Engineer: The target is a dUTP diphosphatase from an unclassified Caudoviricetes phage, possibly just one domain: MLSINFTKLSEHATAPFQKRVTDSGFDLFTSEPITLAPFQQEGCTKALPTGIAFDIPNQVEGCVRPRSGLSLQGELLVWYGTVDQEYTGEVKVIVTNLTNKPQFINRGFKIAQIVFTQRSYAQMKEVAEIEHKDRGEKGFGSSGNGTVTIEEPVQKTFITPEGEEVNGVEITLFPEVGQVWKHKETNGNVRGYYLVTDLKNDPHFVETAVVTAEKVKYKCYTAVYYYLNHVKWLMSPEQFIDELELETDPHIISKVITAIKEEQQD

The starting binder is a 112-residue nanobody: EVQLVESGGGLVQAGGSLRLSCVASGIDLRNSGNAWYRQPPGNERDWVATIFGTDTLHADSVKGRFTVSRDNAKNTLYLQMNSLEPEDTATYYCWDYYRDIWGQGTLVTVSS

Where does it sit?

Analyst: On the target's strands and loops around P33 to K46 and P102 to N106. Numbering runs sequentially along each chain, not by an antibody scheme. Every structure and outcome here is a computer prediction, with no lab measurement behind it.

Engineer: The first variant swaps W to Y at position 95 and Y to W at 97. Both CDR3 residues rest against the target's F104. Which direction does predicted binding move?

Analyst: Upward, so this becomes the baseline. Y95 only grazes the target's R191, while W97 lies against F104 and R191. The larger ring at 97 may bridge the two, though neither swap is tested alone.

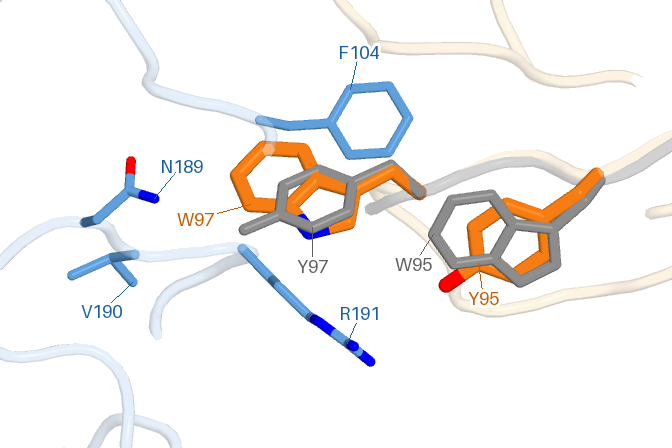
Swaps at 95 and 97 near target F104 and R191, with old side chains gray, new ones orange and target residues blue. These views use one predicted model apiece and draw its polar contacts as dashes; the discussion ignores those that don't recur across predictions.

Engineer: Next, N to L at 34 in CDR1 and F to M at 52 in CDR2. N34 brushes the target's F104, and F52 covers its P33 to T35 and F104 to N106. Would this variant be preferred over the baseline?

Analyst: No, the baseline is predicted to bind far better. The variant has no reliable pose, so no contacts explain the loss or single out either swap.

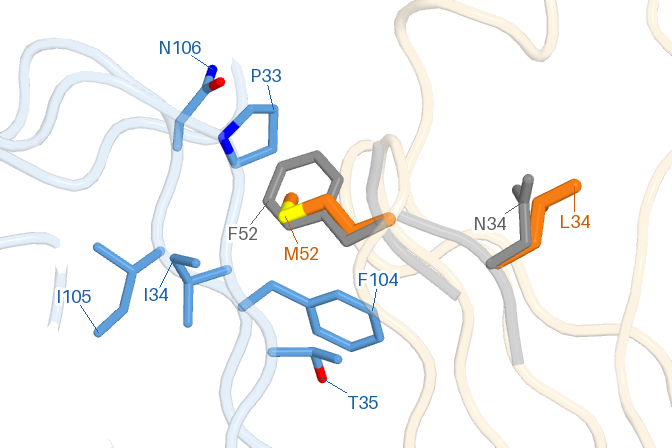
Swaps at 34 and 52, overlaid on the earlier pose, near target I34 and F104.

Engineer: G to V at 33 in CDR1, with R to T at 99 in CDR3. G33 just reaches the target's F104, and R99 has no lasting contact. Keep or drop?

Analyst: Drop it; predicted binding suffers badly, and no dependable pose emerges. Glycine may allow a backbone shape or tight fit that branched valine cannot.

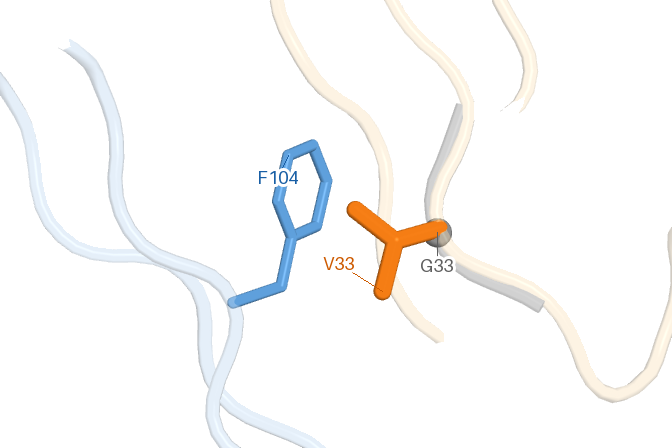
G to V at 33, overlaid on the earlier pose, beside target F104.

Engineer: G to S at 33, with I to Q at 51 in CDR2. Both old residues skim the target's F104. Which way does binding go?

Analyst: Sharply downward in the prediction, with the placement uncertain. Even serine may be too large at 33, or polar glutamine may disturb hydrophobic packing that supports CDR2.

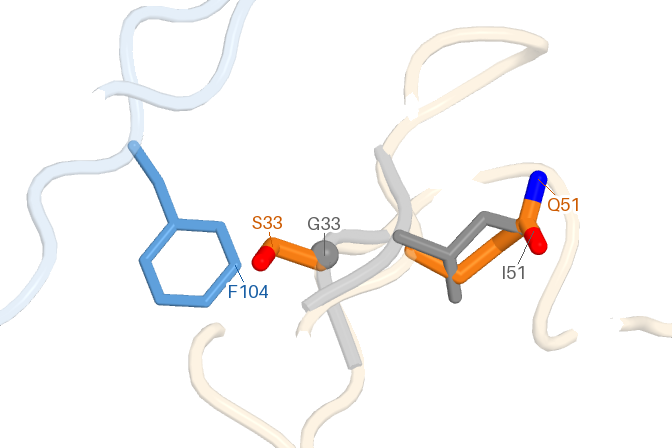
Swaps at 33 and 51, overlaid on the earlier pose, beside target F104.

Engineer: In CDR2, T to D at 50 and D to Y at 55. T50 hydrogen-bonds to the target's T35 and nestles against P102 and F104. D55 bonds to the T35 backbone and forms a salt bridge with target K46. Is this preferred?

Analyst: No, the baseline is expected to bind much better, and the variant finds no convincing pose. Aspartate at 50 would put charge against nonpolar rings, while tyrosine at 55 cannot form the salt bridge. Either could account for it.

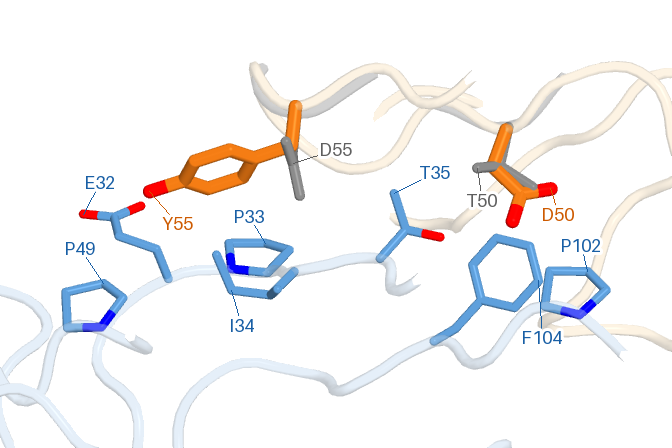
Swaps at 50 and 55, overlaid on the earlier pose, near target T35, P102 and F104.

Engineer: W back to Y at 97, with R to Q at 99. W97 leans on the target's F104 and R191, while R99 holds nothing steadily. Would you keep it?

Analyst: Drop it; modelled binding falls steeply, leaving no trustworthy pose. With 95 already reduced to tyrosine, F104 may need the larger ring at 97. But R99 is lost in both its variants and could matter indirectly.

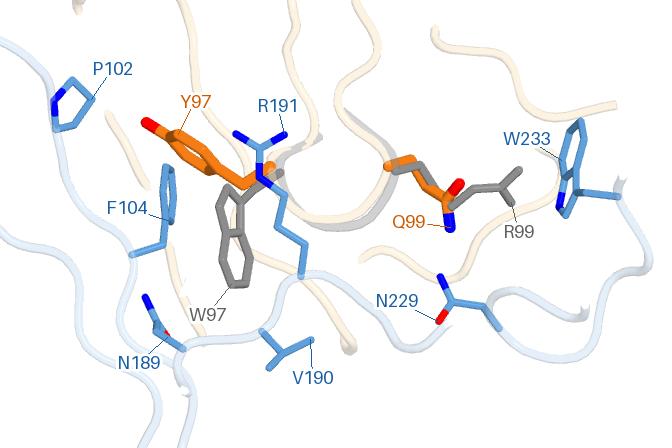
Swaps at 97 and 99, overlaid on the earlier pose, near target F104 and R191.

Engineer: G to R at 33, with Y to F at 98 in CDR3. G33 lightly touches the target's F104, and Y98 rests on its R191 and N229. Up or down?

Analyst: Far down, by prediction, with no settled pose. Position 98 loses only a hydroxyl, so crowding from arginine at 33 seems the likelier cause.

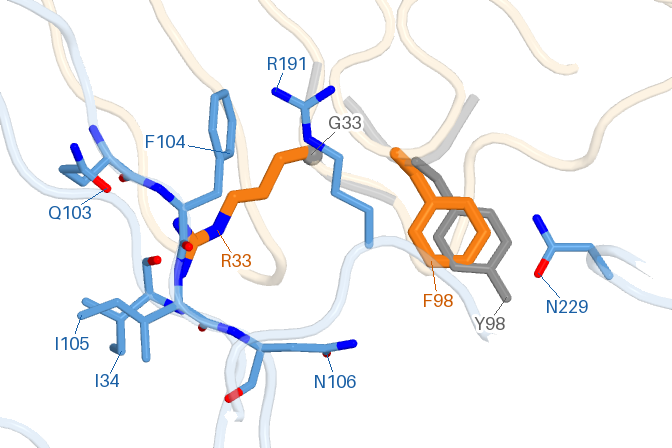
Swaps at 33 and 98, overlaid on the earlier pose, near target F104, R191 and N229.

Engineer: A to N at 35 in CDR1, plus T to L at 50 and A to L at 59 in CDR2. A35 grazes the target's F104, T50 bonds to its T35, and A59 brushes its Q41. Does this beat the baseline?

Analyst: No, computed binding is far weaker and the pose unreliable. All three side chains grow, which may crowd the interface, and leucine lacks the hydroxyl T50 uses.

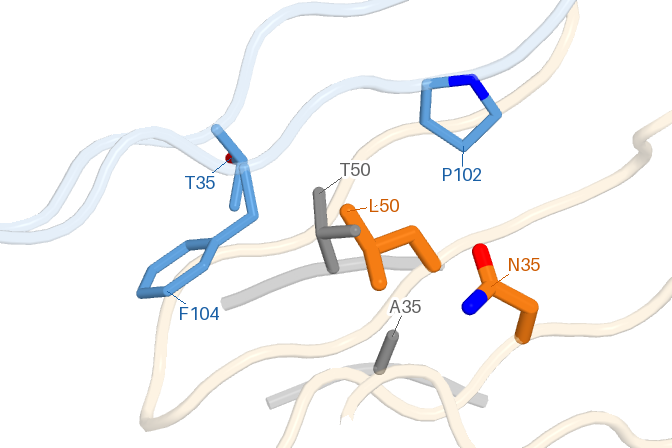
Swaps at binder 35 and 50 near target T35, P102 and F104.

Engineer: F to M at 52, L to N at 57 in CDR2, and Y to N at 98. On the target, F52 covers the patch around I34 and F104, L57 lies along T35 to A37 and K46, and Y98 meets R191 and N229. Keep or drop?

Analyst: Keep it; predicted binding improves, making this the baseline. The pose shifts. M52 reaches the same six residues as phenylalanine, N98 makes no steady contact, and D55 now also touches the target's I34. N57 hydrogen-bonds to the target's K46 and T35 backbone. Its amide plausibly suits those polar partners better than leucine, though the three swaps share the credit.

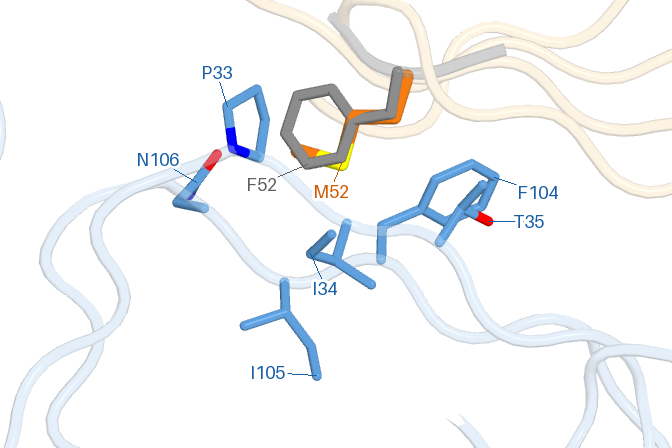
F to M at 52 against target P33 to T35 and F104 to N106.

Engineer: N to P at 34 and D to N at 55. N34 skims the target's F104, while D55 holds its T35 backbone and K46. Where does binding move?

Analyst: Strongly downward in the prediction, and no firm pose appears. Asparagine keeps aspartate's shape but loses the charge that pairs with K46. Proline could also distort the strand leaving CDR1.

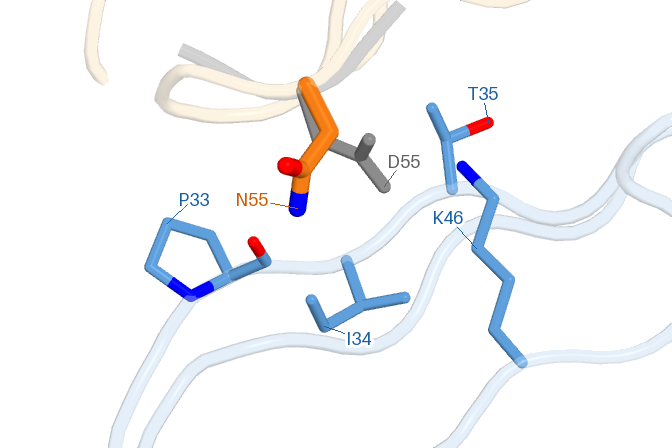
D to N at 55, overlaid on the earlier pose, near target T35 and K46.

Engineer: G to L at 33 and M to V at 52. G33 sits at the edge of the target's F104, and M52 spans the patch around its I34 and F104. Is this preferred?

Analyst: No, the baseline is predicted to bind far better, and the variant cannot be placed with confidence. Valine may be too short to cover what methionine and phenylalanine both reach, and position 33 again loses its glycine.

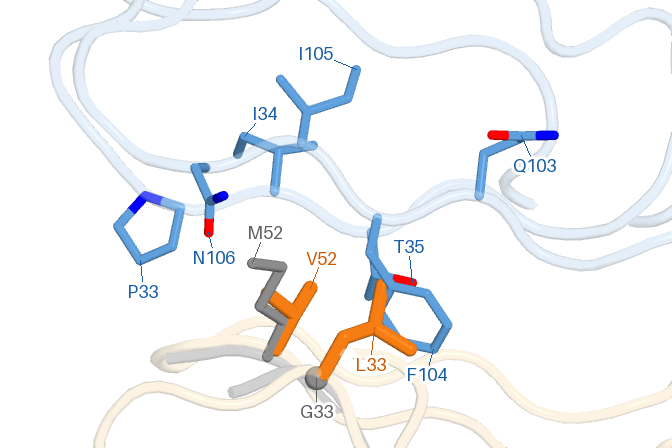
Swaps at 33 and 52, overlaid on the earlier pose, near target I34 and F104.

Engineer: N back to L at 57, with W to D at 97. N57 bonds to the target's T35 and K46, and W97 now contacts its F104 and N106. Keep it?

Analyst: Drop it; expected binding suffers heavily. L57 lies along the target's T35 to A37 and K46 without the hydrogen bonds, D97 touches only F104, and M52 loses target T35. Leucine served in earlier baselines, so a small charged group replacing tryptophan against F104 is probably the greater cost.

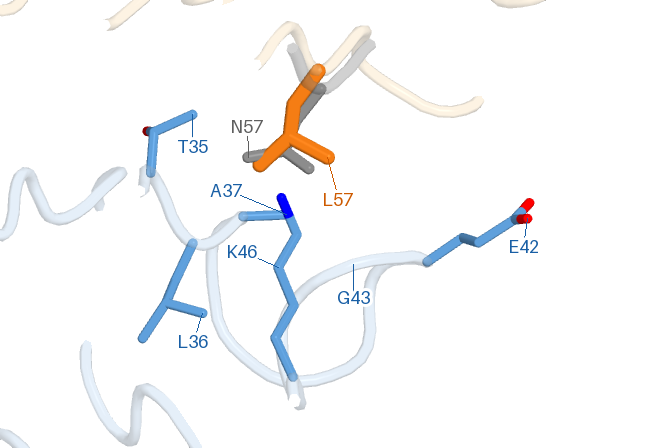
N to L at 57 near target T35, L36, A37 and K46.

Engineer: T to I at 50 and D to P at 55. T50 bonds to the target's T35 beside P102 and F104, and D55 engages its T35 and K46. Which direction?

Analyst: Steeply downward, as modelled, without a credible pose. Isoleucine keeps threonine's branching but lacks its hydroxyl, and proline has no charge, so two polar anchors probably go together.

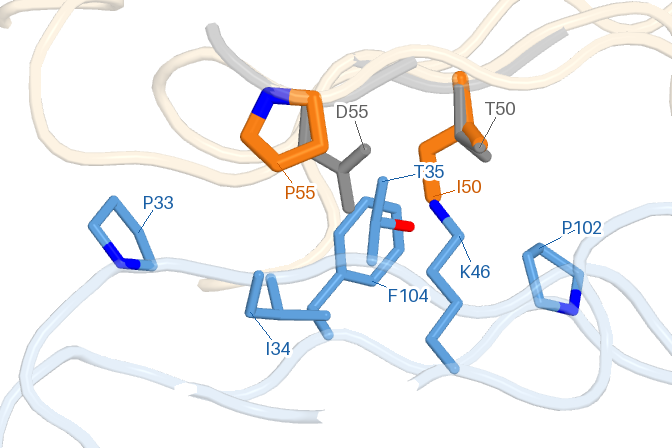
Swaps at 50 and 55, overlaid on the earlier pose, near target T35, K46 and F104.

Engineer: In CDR1, R to E at 30 and N to L at 34. R30 has no consistent target contact, and N34 brushes the target's F104. Would this be preferred?

Analyst: Yes, it is predicted to bind better and is carried forward. The pose shifts and D55 adds packing against the target's K46, but E30 stays clear of the target and L34 only grazes F104, so their contacts don't explain the gain. L34 and M52 failed together earlier yet coexist here, suggesting their effect depends on the surrounding sequence.

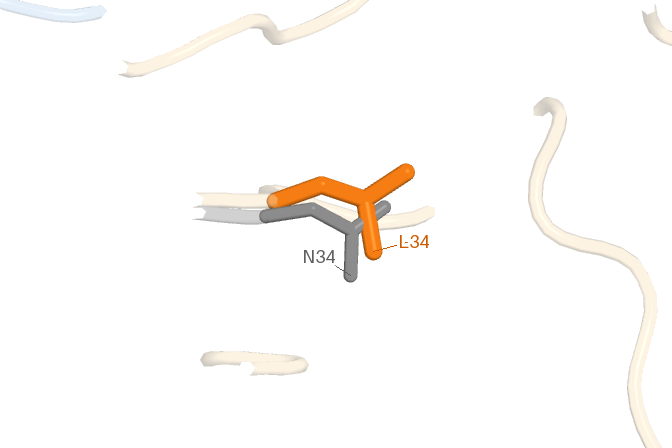
N to L at 34, with no target residue close enough to draw.

Engineer: Which design is best overall?

Analyst: That last one, with a confidently modelled interface and far better predicted binding than the start: EVQLVESGGGLVQAGGSLRLSCVASGIDLENSGLAWYRQPPGNERDWVATIMGTDTNHADSVKGRFTVSRDNAKNTLYLQMNSLEPEDTATYYCYDWNRDIWGQGTLVTVSS

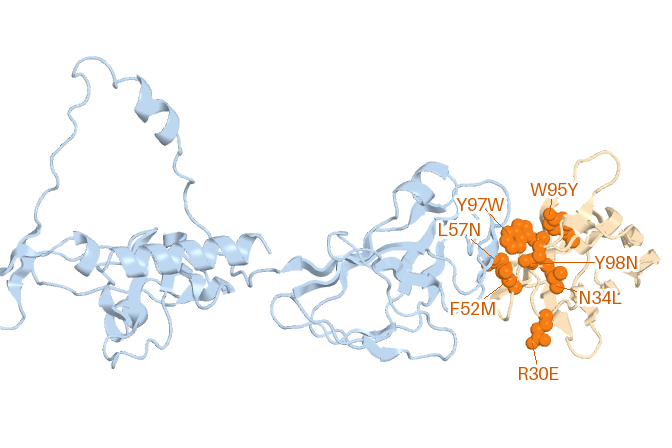
The final complex, target pale blue and binder pale orange, with changed side chains as orange spheres.

Engineer: What does this target want from a binder?

Analyst: The predictions favor nonpolar cover around its F104: a long side chain such as methionine at binder position 52 and tryptophan at 97. Around the target's T35 and K46, they favor polar partners: a hydroxyl at 50, a negative charge at 55 and an amide at 57, with the binder's T56 backbone also bonding to K46.

The framework contributes too, though it is never varied. W47 rests on the target's A37, P38, Q41 and P102, D60 hydrogen-bonds to its Q41 and E42, and K63 forms a salt bridge with E42.

The predictions argue against replacing G33, T50 or D55, shortening 52 to valine, or shrinking 97. Every swap comes with at least one other, so these preferences remain inferences.